Mutations in a minibinder against an SMI1/KNR4 family protein

A phenylalanine on a loop stands out in the binding site of the target, an SMI1/KNR4 family protein from Hyphomicrobiales. The site also includes strand residues and a helical stretch that mixes charged and hydrophobic side chains. All structures and outcomes described here are computed, and none comes from a binding measurement.

Target sequence: MNTALGKHAGDLVKLLASKNGFYAFEAALHVFPSESKGNEIGLEDWNSKEGWVKDFEGMASNLFFFAEDIFGSQFCISGNGISVFDPETGNCELLCQNIESWAEIILEDFRVLTGFPLAHSWQRMHGKIRPGTRLIPKVPFVAGGEFAVENLFAIDSVAGMKQRANLAKQIRLLPDGAKIQFKIVD

Starting minibinder, 93 residues: MSRIITLSYDFEDTGDSVTITYDADEKDITVDYDSDEDDVKVIVLKFRGGVAAKVKDKNDNLLARVFVDYDPDGPVIVLEDANGNELARARER

A model of the two together, with the target as the first chain:
């Protein structure tokens, strides 16, 4: 099992026991199920070192990813608690102490933490987002891309993480103060 | 100049009032809550393009909630009471 789970494994099991994988807040939040079924990716496959995690070249190491917002930012178990992993940069920032706290703050502040306003607006204009997809920016947010419906498109979740892993690797190599130029690789 | 949205609302039951200003370019929100009650707190939450605020009394009871929603015509300030009922909204002119 992923070593980042540690003391949080029991709490994650309790969460999944109440509902094993789900979308909430008009698909703005996605909590992965324990096992893959059909086109739905389960926790072990999502966290596989042979999948998109490998593309981040260590930036995604020692993290266990269990949920995501509309943009594919990852809620994860880290050594310090529950963190948010930004796939555009590979940065991971502590959000709260444990799964119970995470569930509480998501319910309280989903409009901020899940990207619900943009998820809602995009789907009003384009139809419901399909399971297994997220909305990512045409112009990356880290490069000044707007948080606006016009800057978002739907993409397969795995493909979206891999595409942004390429971006994160390029950003990591930039010297301080350099102007940022981004290339989207297929 | 920055794109600025302002919402003002008077709470008739309490006599409280609120003025909310949102800078759409900087993604910054300001909440000026006027009350006869001491120690009213405004808590601003900003996370990746999402912006919200909560107004609480000294006992940590929620008095009002503010968030920025998105509409086909652009961002919208939405004001809610403690129970989640919408009280008012304002959009870019």
């Amino acid at each position: 099992m992923n070593t980042a789970l540690g003391k949080h494994a029991g709490d994650l099991v309790k969460l999944l026991a109440s509902k094993n994988g789900f979308y909430a807040f008009e698909a703005a939040l996605h909590v992965f199920p324990s096992e893959s079924k059909g086109n739905e990716i389960g926790l072990e496959d999502w966290n596989s070192k042979e999948g998109w995690v490998k593309d981040f070249e260590g930036m995604a190491s020692n993290l266990f990813f269990f949920a995501e917002d509309i943009f594919g930012s990852q809620f994860c178990i880290s050594g310090n608690g529950i963190s948010v992993f930004d796939p555009e940069t590979g940065n991971c920032e502590l959000l709260c102490q444990n799964i119970e706290s995470w569930a509480e703050i998501i319910l309280e502040d989903f409009r901020v933490l899940t990207g619900f306003p943009l998820a809602h607006s995009w789907q009003r204009m384009h139809g419901k987002i399909r399971p297994g997809t997220r909305l990512i920016p045409k112009v990356p947010f880290v490069a000044g891309g707007e948080f606006a419906v016009e800057n978002l498109f739907a993409i397969d979740s795995v493909a979206g993480m891999k595409q942004r892993a390429n971006l994160a690797k390029q950003i990591r190599l930039l010297p301080d103060g350099a102007k940022i130029q981004f290339k989207i690789v297929d | 100049m920055s794109r600025i949205i302002t919402l003002s609302y008077d709470f008739e039951d309490t006599g409280d009032s609120v003025t909310i200003t949102y800078d759409a370019d900087e993604k910054d929100i300001t909440v000026d809550y006027d009350s006869d009650e001491d120690d009213v707190k405004v808590i601003v939450l900003k996370f990746r393009g999402g912006v919200a605020a909560k107004v609480k009394d000294k006992n940590d009871n929620l008095l009002a909630r503010v968030f920025v929603d998105y509409d086909p015509d652009g961002p919208v300030i939405v004001l809610e009471d403690a129970n989640g009922n919408e009280l008012a909204r304002a959009r870019e002119r």

Each mutant is made from the running best, initially the starting design, and compared with it. Mutations always refer to the binder.

The first mutant carries G50R, on strand 5, where the glycine only grazes target Val112. It is predicted to bind far more tightly and becomes the running best. Arg50 forms a salt bridge with target Asp69, hydrogen-bonds to the Val112 backbone and lies against Phe71, Gly115 and Phe147. Binder Lys27 and Tyr70 also gain contact with target Phe147. The long side chain probably fills vacant space while bringing its charged tip to polar partners.

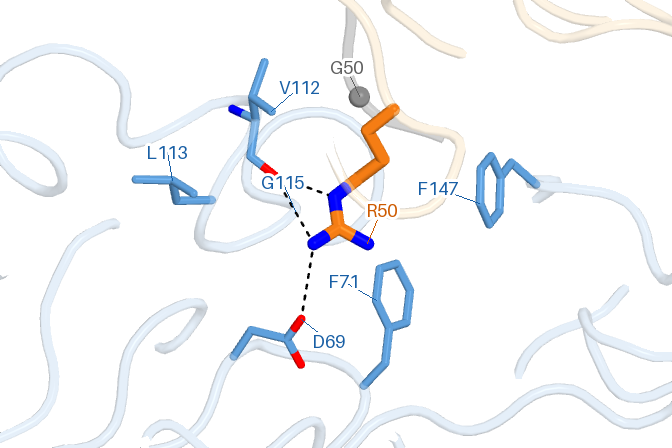
G50R, with the old side chain in gray, the new one in orange, and target residues including Asp69, Phe71, Val112 and Phe147 in blue. Dashes in these pictures mark polar contacts in a single prediction; only those that persist from model to model count as bonds in the text.

F47G and V51Y come together. Binder Phe47, on strand 4, rests on target Val84, Val112 and Leu113, while binder Val51 just reaches Val112. Predicted binding is greatly reduced, and no reliable complex emerges. Loss of the ring's hydrophobic contacts is a plausible cause, although the added tyrosine could also interfere.

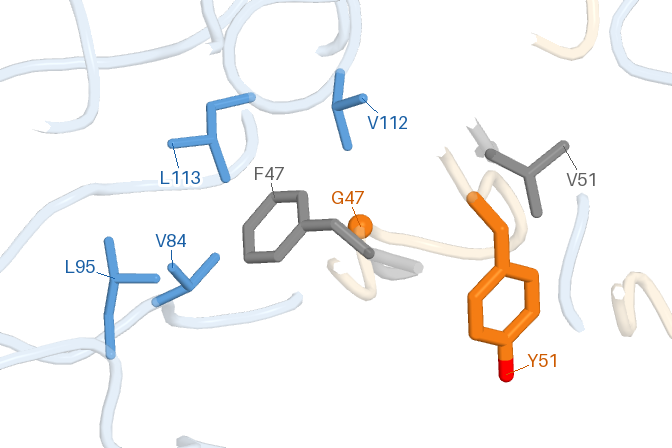
F47G and V51Y with target Val84, Leu95, Val112 and Leu113.

A52S changes an alanine in marginal contact with target Val112. The accompanying Y70F alters a strand 6 tyrosine that meets target Pro117, Leu118 and Phe147 and makes a backbone hydrogen bond to Ser121. The pair ranks worse. Phe70 keeps these contacts and Ser52 brushes target Asp109 and Val112, so the contacts do not explain the decline.

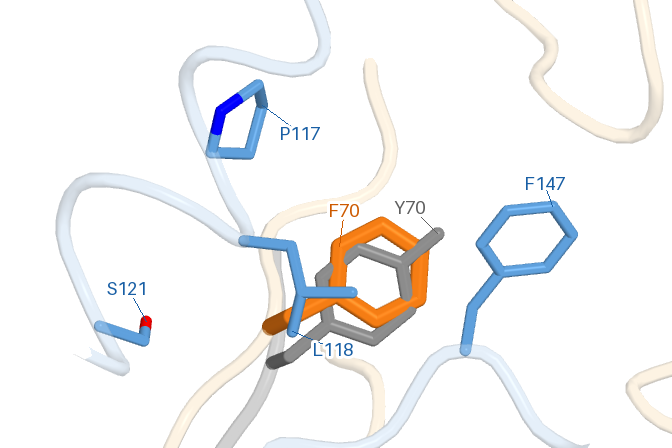
Y70F with target Pro117, Leu118, Ser121 and Phe147.

V42I enlarges a strand 4 residue that has no persistent contact with the target. Predicted binding is essentially unchanged, and valine is retained. Isoleucine makes no lasting contact either, which probably explains the indifference.

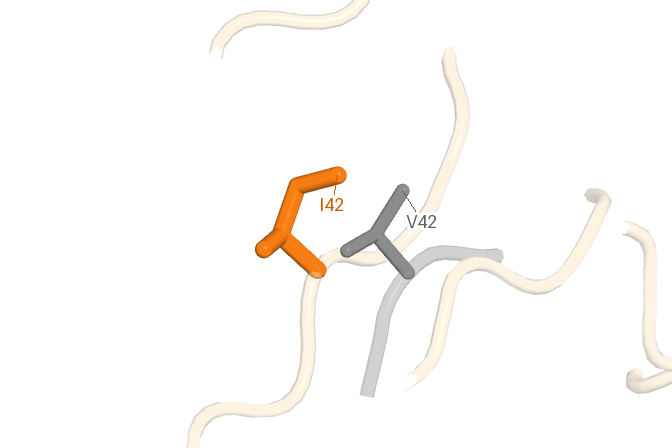
V42I, with no target residue near enough to be drawn.

The next mutant combines G49I, at a loop glycine that skims target Phe147, with Y70F, at the tyrosine lying on target Pro117, Leu118 and Phe147. The predicted effect is strongly negative, and the binder cannot be placed with confidence. A branched side chain may strain or crowd the loop beside binder Arg50, but neither mutation is tested alone.

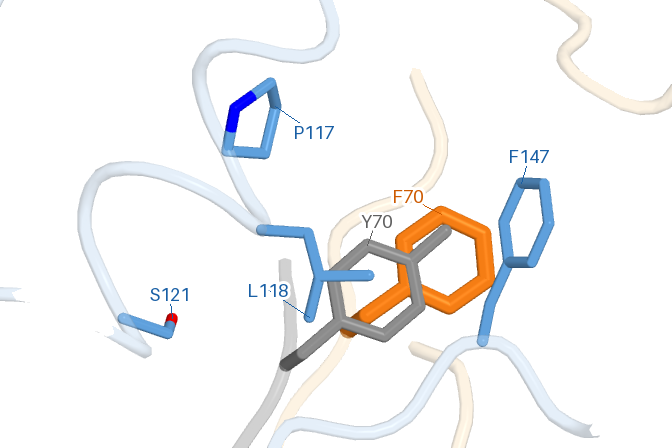
Y70F, one of the two mutations, beside target Pro117, Leu118, Ser121 and Phe147.

R50L replaces the arginine that pairs with target Asp69 and bonds to the Val112 backbone. This is expected to reduce affinity sharply. Leucine still touches target Val112 and Phe147 but makes neither polar interaction, and binder Tyr70 loses its contact with Phe147. Hydrophobic bulk apparently cannot substitute for arginine's reach and charge.

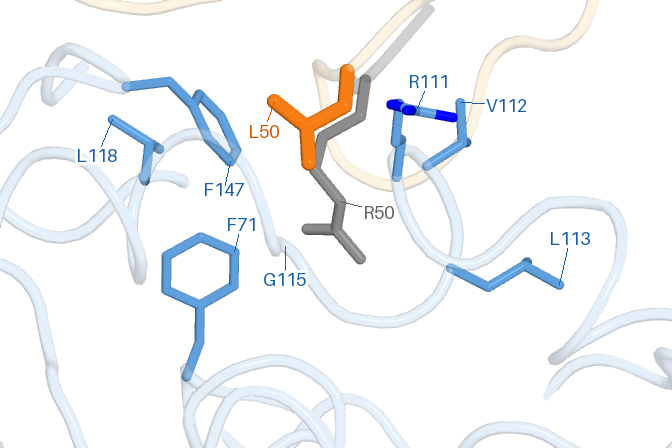
R50L among target Phe71, Val112, Gly115 and Phe147.

K27Q, L45F and R65Y are made at once. Binder Lys27 leans on target Phe147, binder Leu45 on target Asp109, and binder Arg65 hydrogen-bonds to the backbone of target Glu108 while lying near Arg111. The mutant ranks far worse. Phe45 adds contacts with target Val112 and Leu113, but Gln27 scarcely reaches Phe147, and Tyr65 rests on Arg111 without the hydrogen bond. The losses may outweigh the added packing, though no single mutation can be blamed.

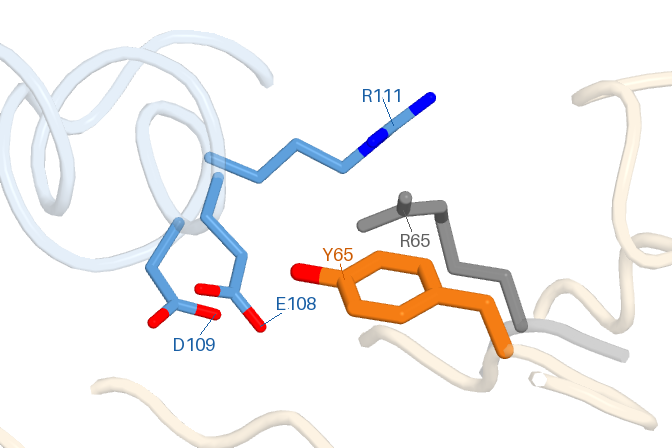
R65Y with target Glu108, Asp109 and Arg111.

R48M is paired with V51A. In the running best, the binder's loop residue Arg48 forms a salt bridge with target Asp86 and a hydrogen bond to the Val84 backbone, while binder Val51 lightly touches target Val112. Predicted binding is improved, and both mutations are carried forward. Met48 lies against Val84 and Asp86 without the polar bonds, Ala51 remains marginal, and binder Arg50 gains a hydrogen bond to the backbone of target Leu113. The pair may let Arg50 settle more favorably.

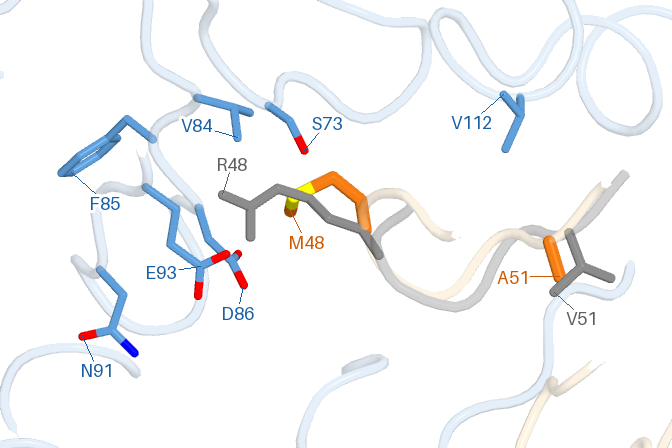
R48M and V51A with target residues including Val84, Asp86 and Val112.

A52G, D71E and E80Y follow. Binder Ala52 now sits against target Val112, binder Asp71 is a loop residue with no stable target partner, and binder Glu80, on strand 7, forms a salt bridge with target Arg111. The mutant is predicted to bind far more weakly. Gly52 hardly meets Val112, and neither Glu71 nor Tyr80 holds a target contact. The lost salt bridge is a likely contributor.

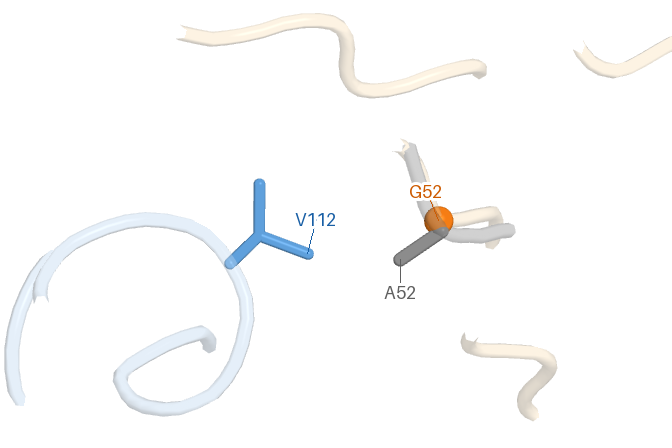
A52G, one of the three mutations, with target Val112.

Another mutant carries only A52G and E80Y, again changing the partners of target Val112 and Arg111. It ranks worse than the running best. The Arg111 salt bridge disappears, contact with Val112 thins, and binder Lys56 replaces Arg65 in a salt bridge with target Glu108. Position 71 offers no contact to explain why the decline is milder without D71E.

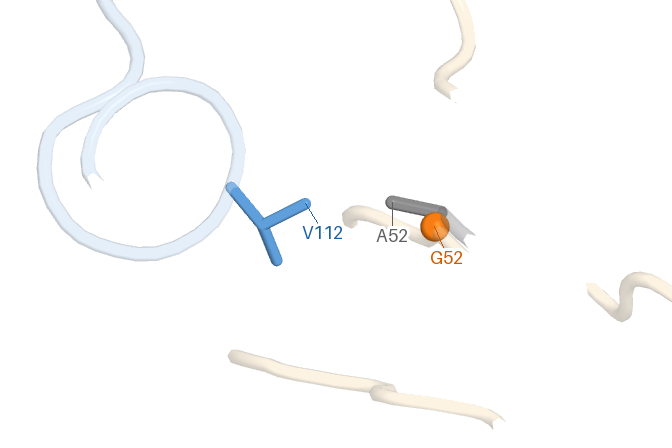
A52G beside target Val112.

E80Y alone removes the glutamate paired with target Arg111. Predicted binding is reduced. Tyrosine only grazes the arginine, which suggests that the charge pair is useful and that its loss contributes to both preceding results.

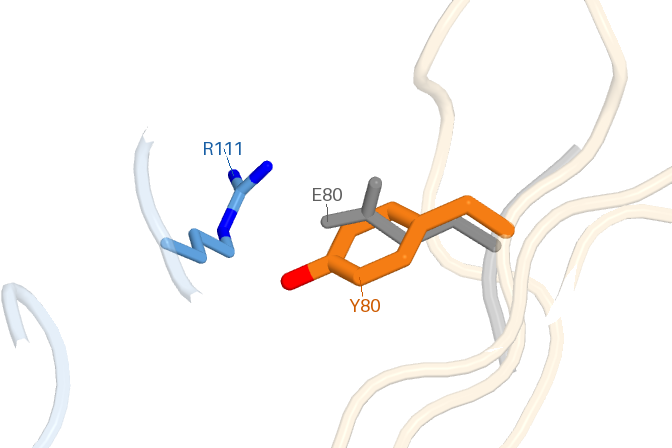
E80Y with target Arg111.

L45E replaces the strand 4 leucine that lies against target Asp109. A large loss of affinity is expected. Glu45 puts a negative charge next to that aspartate, probably causing repulsion. Binder Arg50 also loses its bond to target Leu113, and binder Arg65 its salt bridge with target Glu108.

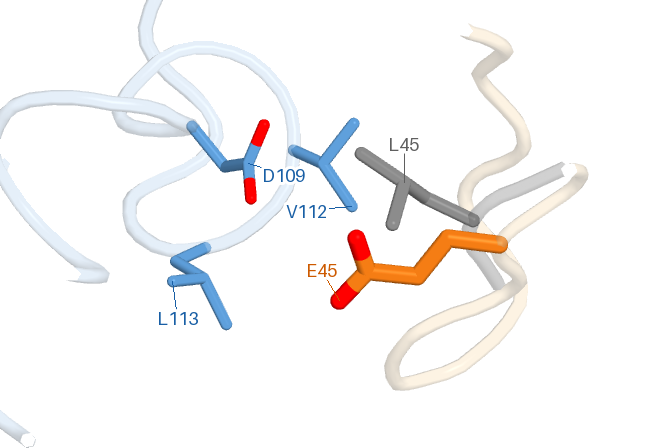
L45E with target Asp109, Val112 and Leu113.

A52G and D71E are next combined with F67G. Binder Ala52 touches target Val112, binder Asp71 has no regular target contact, and binder Phe67, on strand 6, rests on target Arg111. The predicted effect is positive, and the triple mutant becomes the running best. Gly52 only skims Val112, while Gly67 and Glu71 make no sustained contact. Binder Lys56 again takes over from Arg65 in pairing with target Glu108. These contacts do not account for the gain, and it cannot be assigned to one mutation.

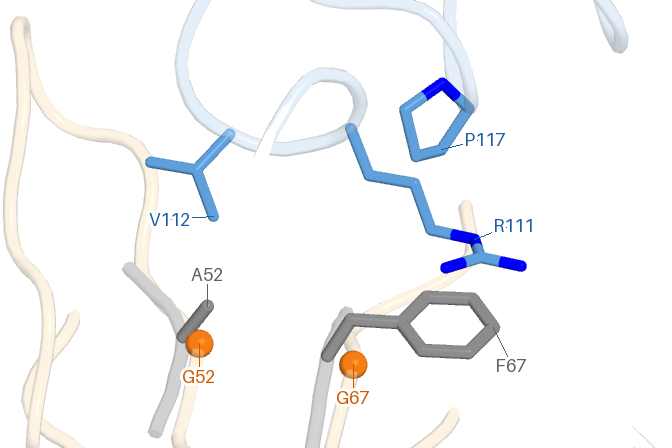
F67G and A52G with target Arg111, Val112 and Pro117.

Y70W enlarges the ring that lies across target Pro117, Leu118 and Phe147. The mutant is predicted to bind more weakly. Tryptophan keeps Leu118, Phe147 and the backbone hydrogen bond to Ser121 but loses Pro117, so the larger ring may fit this surface less well.

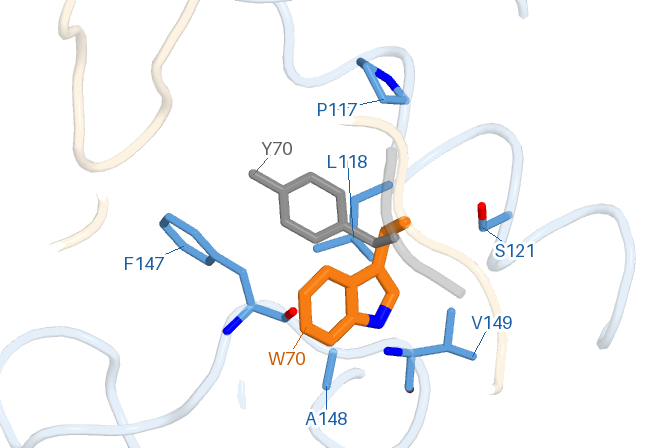
Y70W with target residues including Pro117, Leu118, Ser121 and Phe147.

R65D reverses the charge of a strand 6 arginine that now bonds to the backbone of target Glu108, pairs with Asp109 and sits near Arg111. Predicted binding is much reduced. Asp65 gains a salt bridge with Arg111 but gives up both earlier bonds, and binder Lys54 loses its salt bridge with target Glu108. Engaging the target's acidic pair seems to matter more here than relieving repulsion from Arg111.

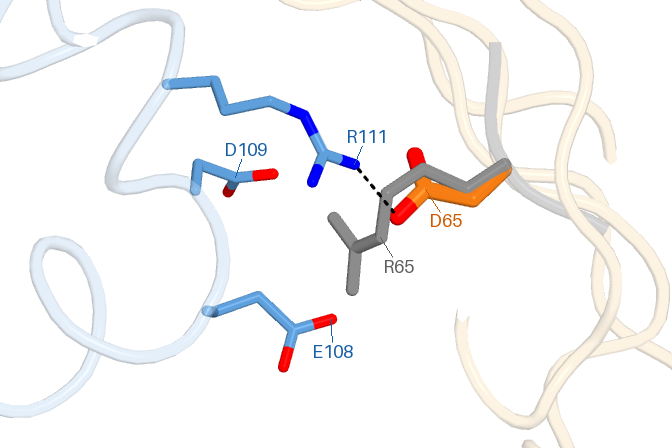
R65D with target Glu108, Asp109 and Arg111.

R50H, G52L and R65N together alter the arginine paired with target Asp69, the glycine next to target Val112 and the arginine engaging target Glu108 and Asp109. The mutant ranks far worse and yields no dependable bound arrangement. Shorter side chains probably cannot reproduce the arginines' bonds, and leucine may crowd Val112, but these effects cannot be separated.

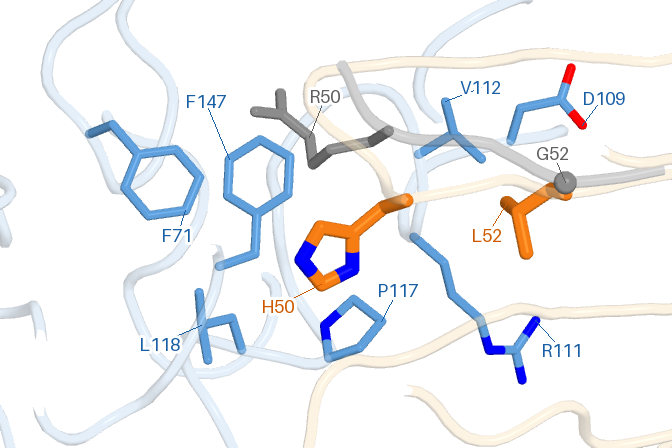
R50H and G52L, laid onto the earlier design's pose, with target residues including Phe71, Asp109, Val112 and Phe147.

The best design overall carries R48M, G50R, V51A, A52G, F67G and D71E. It is predicted to bind far more tightly than the starting design, with a confidently modelled interface.

Final sequence: MSRIITLSYDFEDTGDSVTITYDADEKDITVDYDSDEDDVKVIVLKFMGRAGAKVKDKNDNLLARVGVDYEPDGPVIVLEDANGNELARARER

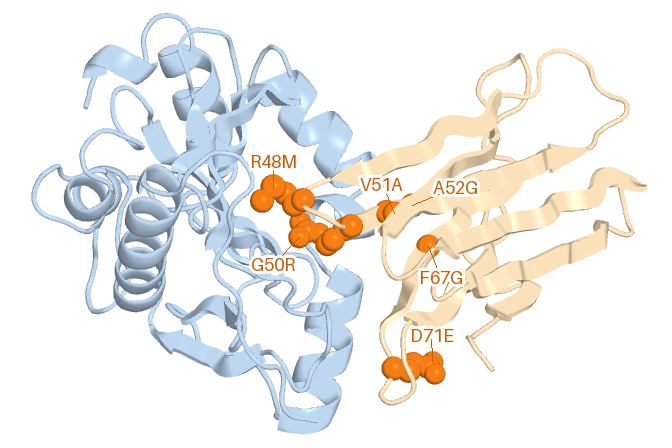
The final complex, with the target in pale blue, the binder in pale orange, and side chains that differ from the start as orange spheres.

The predictions most clearly favor arginine at binder position 50, where it reaches target Asp69, bonds to the backbone of Val112 and Leu113, and lies against Phe71 and Phe147. Around it they favor hydrophobic packing from binder Phe47, on the patch formed by target Phe75, Val84, Leu95, Val112 and Leu113, and from binder Leu45 and Tyr70. They also favor matched charges, with binder Lys54, Lys56 and Arg65 facing target Glu108 and Asp109, and binder Glu80 facing target Arg111. Methionine at 48, small residues at 51, 52 and 67, and glutamate at 71 are supported only in combination. The changes to avoid, as modelled, are acidic residues at 45 or 65, leucine at 50, tryptophan at 70, tyrosine at 80 and, less certainly, removal of the ring at 47 or added bulk at 49.